Engineer: The target is large ribosomal subunit protein uL24, or possibly one domain of it: MKSLKIKKGDRVKVIAGNDKGAIGEVLSVDPARERVVVEGVNIRKHHRRDMPTPQGGTTKGGIISSEAPIHVSNVQLVTKIDGKDVVTRVGYRRVDVTKRRPDGSEYAAQRSVRYLKKEEAK

The starting design is an 88-residue minibinder: SRYYLRRAKYILRRIAERVRDERLRDVIREFVGFLEEYGMNMRFIAAVLKEVDKLVEAFEVERESEELRELARGLRELLREVERELAQ

Co-folded model of the target and the binder:
Amino acid sequence: MKSLKIKKGDRVKVIAGNDKGAIGEVLSVDPARERVVVEGVNIRKHHRRDMPTPQGGTTKGGIISSEAPIHVSNVQLVTKIDGKDVVTRVGYRRVDVTKRRPDGSEYAAQRSVRYLKKEEAK
Amino acid sequence: SRYYLRRAKYILRRIAERVRDERLRDVIREFVGFLEEYGMNMRFIAAVLKEVDKLVEAFEVERESEELRELARGLRELLREVERELAQ
């Protein structure tokens, strides 16, 4: 399975690293770098200290955290079957469609439709 | 997200170049560095923009110049745009 097949909104299972076994929704995809951001996975924390202001007060610091990107080779697509998350692969099928030329005429064509193989079993 | 990342870095860099307080400038530059490394995540972009907005308010940056007032307004507008994208 290649990184280009994973889309925002897919559910994935982490298969390597500190978050191995975690399942989450894909929040963002970077196809060029083959990376994804997965909800609840690879959380990075950045601490900002309190700072005095020139007016004599103090601005309160805190922790900024969010999910950092991970490489797509470290995840597998999952889908729910009977309430359980099951690892699946992506398939493509050709479906017939009608397309229009700029002059308004129609012609028969095909497009690829993405599907999850475990959802199409049977 | 590349669009919002580029706008966020641009606005923060311009603010950092113009603020009077050296420590504020350094903190904003540190946030730009974080965006360069982790800015693929829209939630992180929003978190950074929120934190800088708090600093801009606390340091009264808008009073330093008209340029900074315009940049501060732009920062808040960008934050609202990013938050709308996250709500979809």

Analyst: All the structures and outcomes here are computed predictions for the interface, not measurements.

Engineer: The first step is F44E, in the binder's third helix. How does it fare?

Analyst: It comes out behind in the prediction. Phe44 rests against the target's His46, Ile64 and Ser66, and with glutamate there the binder has no reliably predicted placement. That leaves no new contacts to interpret, but a charge is probably a poor replacement for a ring on this partly hydrophobic patch. The starting design remains the parent sequence.

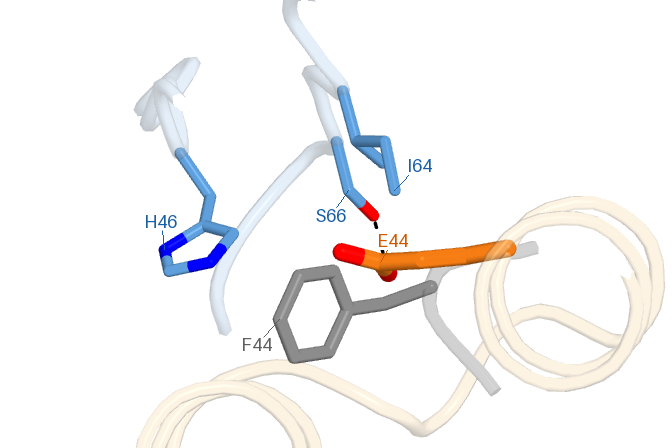
F44E is shown with the target's His46, Ile64 and Ser66, with the old side chain gray, the new one orange and target residues blue. These views use one predicted model apiece and draw its polar contacts as dashes; the discussion ignores those that don't recur across predictions.

Engineer: What about F34E, in the second helix?

Analyst: That is a predicted gain. Glutamate lies against the target's His46, as phenylalanine did. Elsewhere, the binder's Ala47 meets the target's Ile64, while the binder's Glu51 loses touch with it. An acid may suit a site near the target's Arg44 and Arg48, though no new salt bridge appears to confirm this. F34E joins the parent sequence.

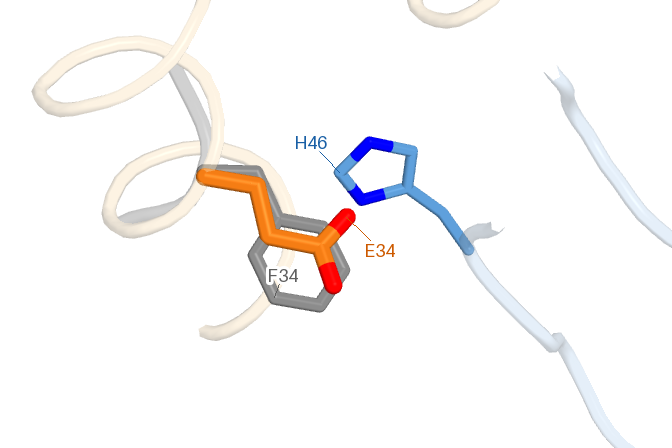
F34E is shown beside the target's His46.

Engineer: What does F44Y do?

Analyst: It is expected to hurt. Tyrosine keeps the target's Ile64 and Ser66 but loses His46, as does the binder's Tyr38. Other contacts form, including a salt bridge from the binder's Glu34 to the target's Arg44, without making up the difference. Since glutamate also falls behind here, the site seems to prefer a wholly nonpolar ring. Phe44 stays.

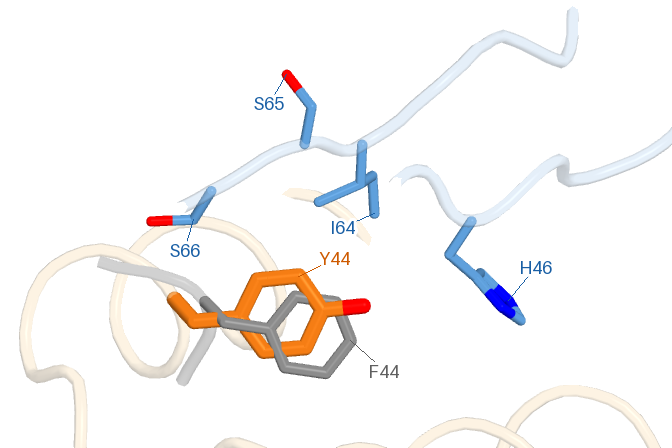
F44Y is shown with the target's His46, Ile64, Ser65 and Ser66.

Engineer: And M40F, in the loop between the second and third helices?

Analyst: The prediction puts it behind. Met40 spreads across the target's Ser28, Val29, Asp30, Arg35, Val36, Val37 and Pro69. Phenylalanine keeps the first three and a backbone hydrogen bond to Ser28, but loses the rest. A flexible methionine can probably follow this surface where a rigid ring cannot, so the parent sequence keeps it.

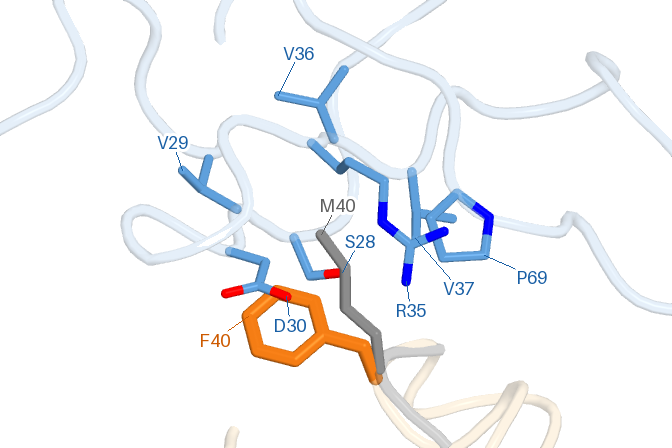
M40F is shown with the target's Ser28 to Asp30, Arg35 to Val37, and Pro69.

Engineer: How does F59Y, toward the end of the third helix, compare?

Analyst: It comes out about level. Tyrosine preserves the ring's packing on the target's Met51, Thr53 and Pro54, and adds a hydrogen bond to the backbone of Pro52. Meanwhile, the binder's Val27 and Glu51 lose packing on the target's Arg48. The changes may offset each other, and Phe59 stays.

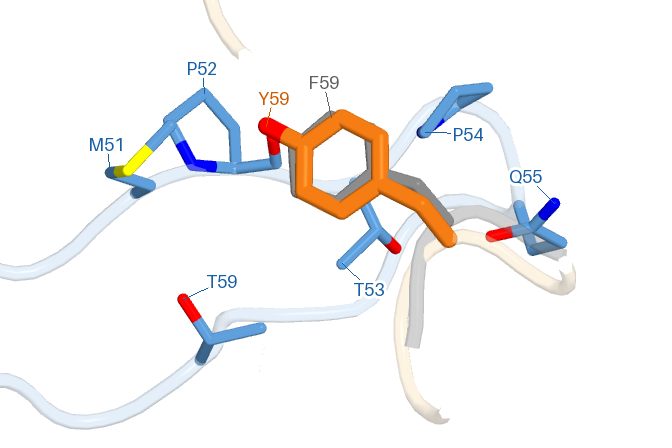
F59Y is shown with the target's Met51 to Gln55 and Thr59.

Engineer: What happens with D21H, in the loop before the second helix?

Analyst: The prediction hardly moves. Asp21 only grazes the target's Pro54, whereas histidine settles against it, and the binder's Tyr38 gains a hydrogen bond to the target's Arg44. Rings often pack well on proline, but this contact may be too peripheral to matter. The substitution is not kept.

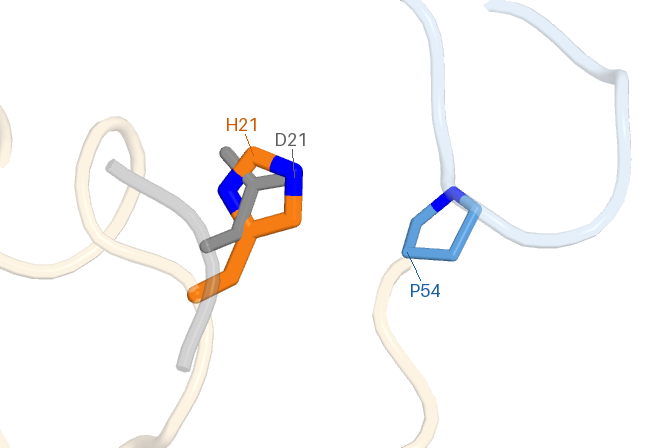
D21H is shown beside the target's Pro54.

Engineer: What about Y38E, in the second helix?

Analyst: It is a predicted loss. Tyr38 lies against the target's His46 and Ala68. Glutamate touches Arg44, Ala68 and Pro69 and hydrogen bonds to His46 and Ser66, but the binder's nearby Met40 loses its packing on the target's Ser28, Arg35 and Val36. The new polar contacts apparently cannot repay the loss of the ring and the disturbance to Met40. Tyr38 stays.

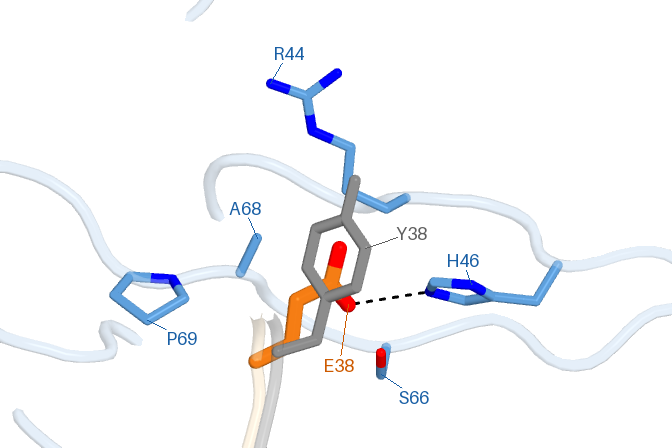
Y38E is shown with the target's Arg44, His46, Ser66, Ala68 and Pro69.

Engineer: And V27K, earlier in that helix?

Analyst: The result is essentially a tie. Val27 touches the target's Arg48 and Met51; lysine keeps Met51 but brings a positive charge close to Arg48. The binder's Glu51 and Leu55 lose their contacts with that arginine, while its Glu34 forms a salt bridge to it. That change of partner may cushion the repulsion. The parent sequence keeps valine.

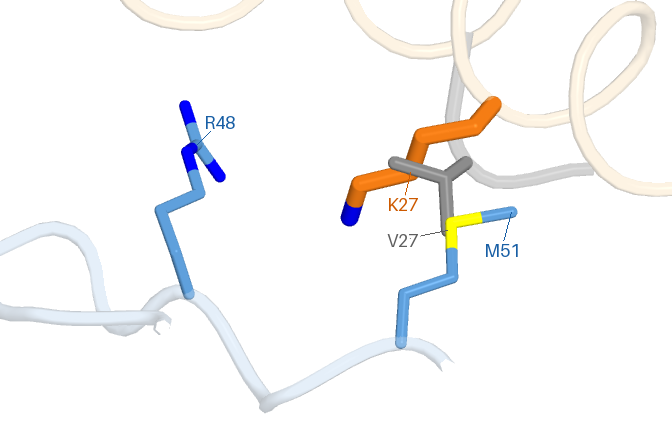
V27K is shown with the target's Arg48 and Met51.

Engineer: How does F31L, also in the second helix, turn out?

Analyst: It is expected to hurt. Phe31 lies against the target's Arg48, while leucine finds no lasting contact with the target. The target's Ile64 also trades the binder's Ala47 for Glu51. An aromatic face suits arginine's flat, charged group, and leucine probably offers too little in its place. Phe31 stays.

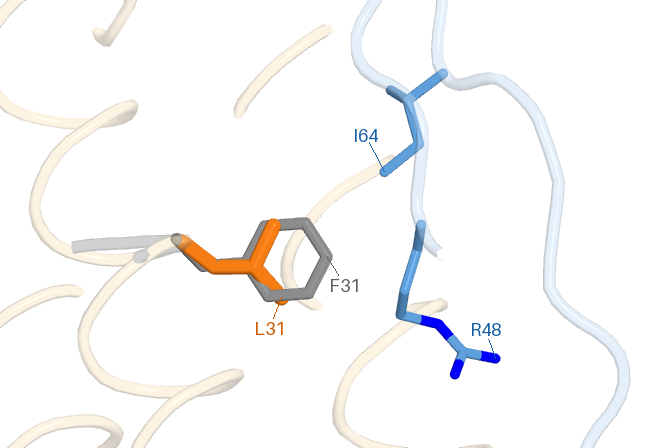
F31L is shown with the target's Arg48 and Ile64.

Engineer: What does K54Q do in the third helix?

Analyst: It makes no real predicted difference. Neither lysine nor glutamine holds a consistent contact with the target here. The binder's Glu34 gains a hydrogen bond to the target's His46, with no evident benefit. Lys54 is retained.

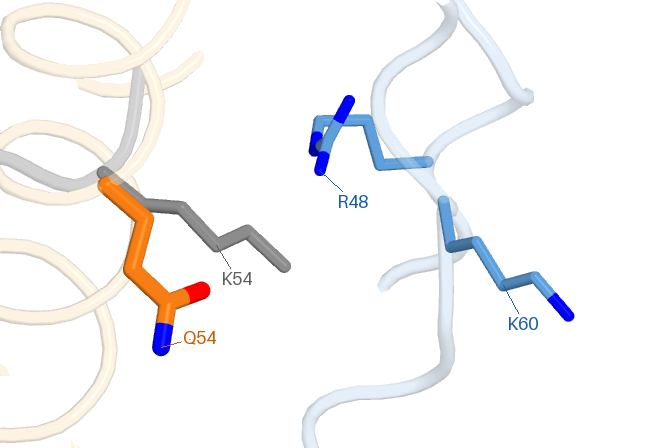
K54Q is shown with the target's Arg48 and Lys60.

Engineer: And A47G, in the same helix?

Analyst: It comes out far ahead in the prediction. Ala47 presses on the target's Ile64; glycine only brushes it, and the binder's Glu51 regains its packing there. The binder's Val27, Met40 and Phe44 lose contact with the target's Arg48, Arg35 and Ser66, respectively. Removing the methyl may let the helix sit better against Ile64, but glycine usually destabilizes helices, and the contacts do not explain so large a gain. A47G joins F34E in the parent sequence.

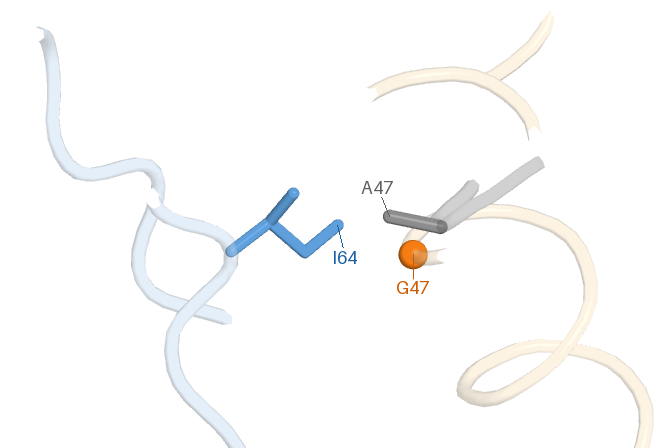
A47G is shown beside the target's Ile64.

Engineer: What about R43K, near the start of that helix?

Analyst: It is expected to help. Arginine and lysine both form a salt bridge with the target's Glu67, and nothing else visibly changes. Lysine's compact charged tip may fit better, though the contacts give no clear reason. The parent sequence now carries F34E, A47G and R43K.

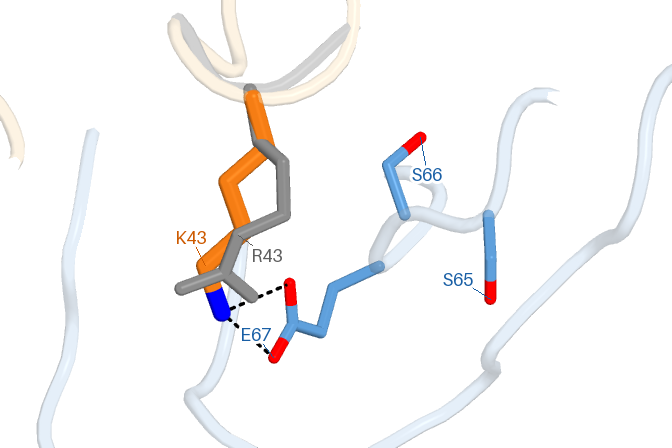
R43K is shown with the target's Ser65, Ser66 and Glu67.

Engineer: How does F59Y fare on this parent sequence?

Analyst: Once more it is about even. Tyrosine again hydrogen bonds to the backbone of the target's Pro52 and packs on Thr53 and Pro54, but this time gives up Met51. Either ring seems to serve on this proline-rich stretch, with no net benefit from the hydroxyl. Phe59 stays.

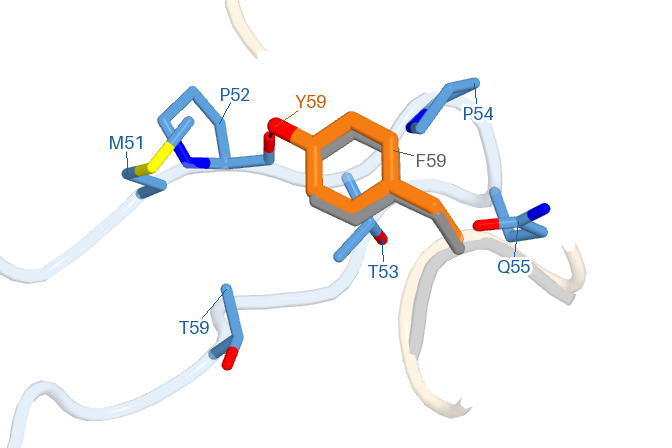
F59Y on the updated parent sequence is shown with the target's Met51 to Gln55 and Thr59.

Engineer: What happens with F31E?

Analyst: There is neither a predicted gain nor a loss. Phe31 now touches the target's Arg48 and Ile64. Glutamate gives up Ile64 but packs on Arg48 and forms a salt bridge with it. The binder's Glu34 also pairs with that arginine, while its Glu51 loses that bridge and its Leu55 shifts to the target's Met51. Together with F31L, this suggests the position needs to engage Arg48, by ring or by charge. The parent sequence is unchanged.

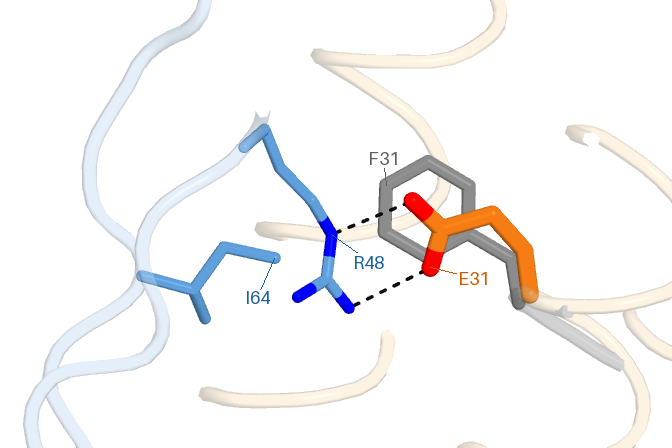
F31E is shown with the target's Arg48 and Ile64.

Engineer: And I45V, in the third helix?

Analyst: The two are predicted to perform alike. Neither side chain has a stable contact with the target, so trimming one carbon probably matters little at the interface. The binder's Glu60 loses a hydrogen bond to the target's Gln55 at no apparent cost. Ile45 stays.

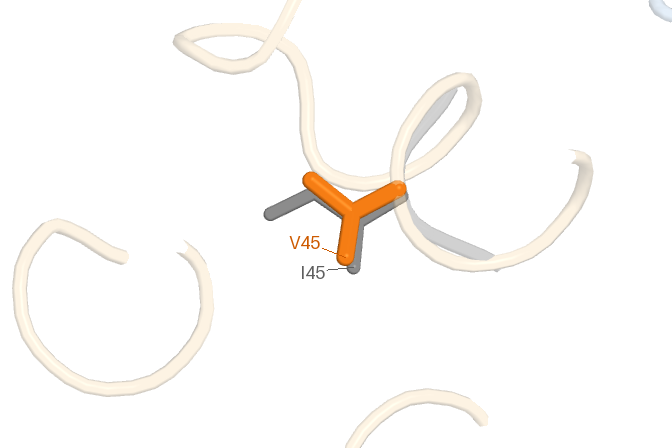
I45V is shown with no target residue near enough to draw.

Engineer: What does R20E do, in the loop before the second helix?

Analyst: It leaves the prediction about where it was. Neither residue engages the target consistently, which probably explains why reversing the charge matters so little. The hydrogen bond from the binder's Glu60 to the target's Gln55 again disappears. The substitution is not adopted.

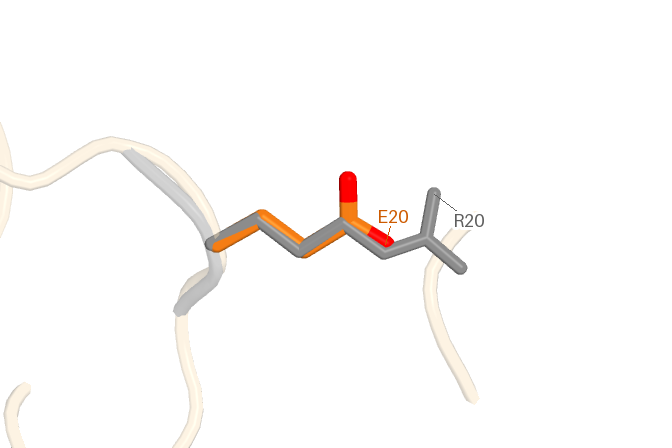
R20E is shown with no target residue in range to draw.

Engineer: How about E51N, in the third helix?

Analyst: It comes out behind in the prediction. Glu51 packs on the target's Arg48, Gly62 and Ile64, forms a salt bridge with Arg48 and hydrogen bonds to the backbone of Gly62. Asparagine, shorter and neutral, only skims Arg48 and Ile64. The position probably needs glutamate's reach, its charge or both, even though the binder's Lys54 no longer sits close to the like-charged Arg48. Glu51 stays.

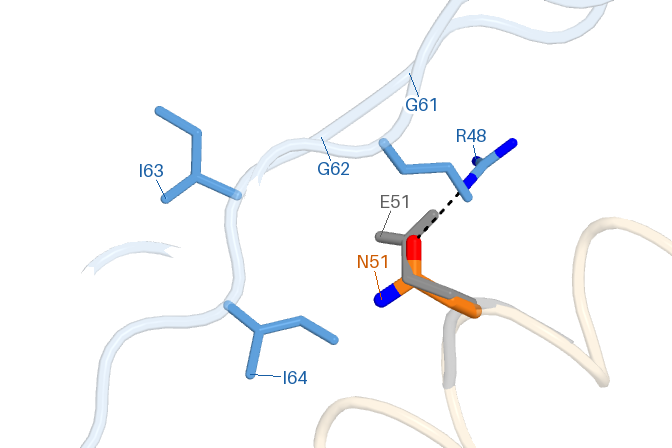
E51N is shown with the target's Arg48 and Gly61 to Ile64.

Engineer: Which design is best overall?

Analyst: The one carrying F34E, A47G and R43K, which comes out far ahead of the start and has a confidently predicted interface: SRYYLRRAKYILRRIAERVRDERLRDVIREFVGELEEYGMNMKFIAGVLKEVDKLVEAFEVERESEELRELARGLRELLREVERELAQ

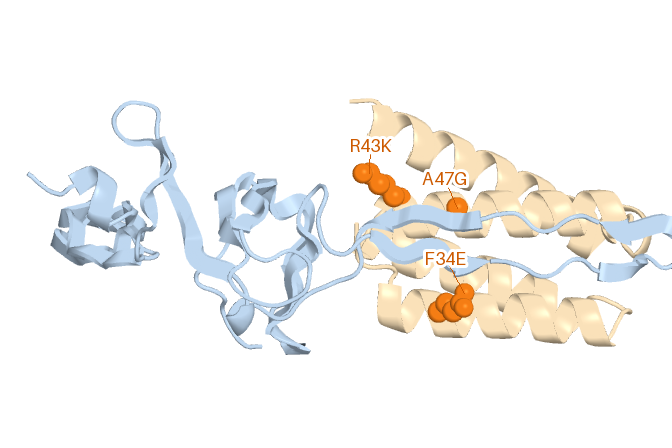
The final complex is shown with the target pale blue, the binder pale orange and the side chains that differ from the start as orange spheres.

Engineer: So what does this target want from a binder?

Analyst: The predictions favor a nonpolar ring at binder position 44 against the target's His46 and Ile64, tyrosine at 38 beside His46 and Ala68, and flexible methionine at 40 across the surface around Val29 and Val37. Either phenylalanine or tyrosine at 59 covers the target's Thr53 and Pro54.

They also favor partners for the target's charges: glutamate at binder position 51 and phenylalanine or glutamate at 31 for Arg48, and lysine at 43 for Glu67. Glutamate at 34 is preferred to phenylalanine, although it has no steady contact in the final complex. Glycine at 47, facing the target's Ile64, brings the largest predicted gain, for uncertain reasons.

The substitutions to avoid, on these predictions, are glutamate or tyrosine at binder position 44, glutamate at 38, phenylalanine at 40, leucine at 31 and asparagine at 51. Those tried at 20, 21, 27, 45 and 54 change little, and an extra hydrogen bond is no assurance of a predicted gain, especially when it comes at the expense of existing packing.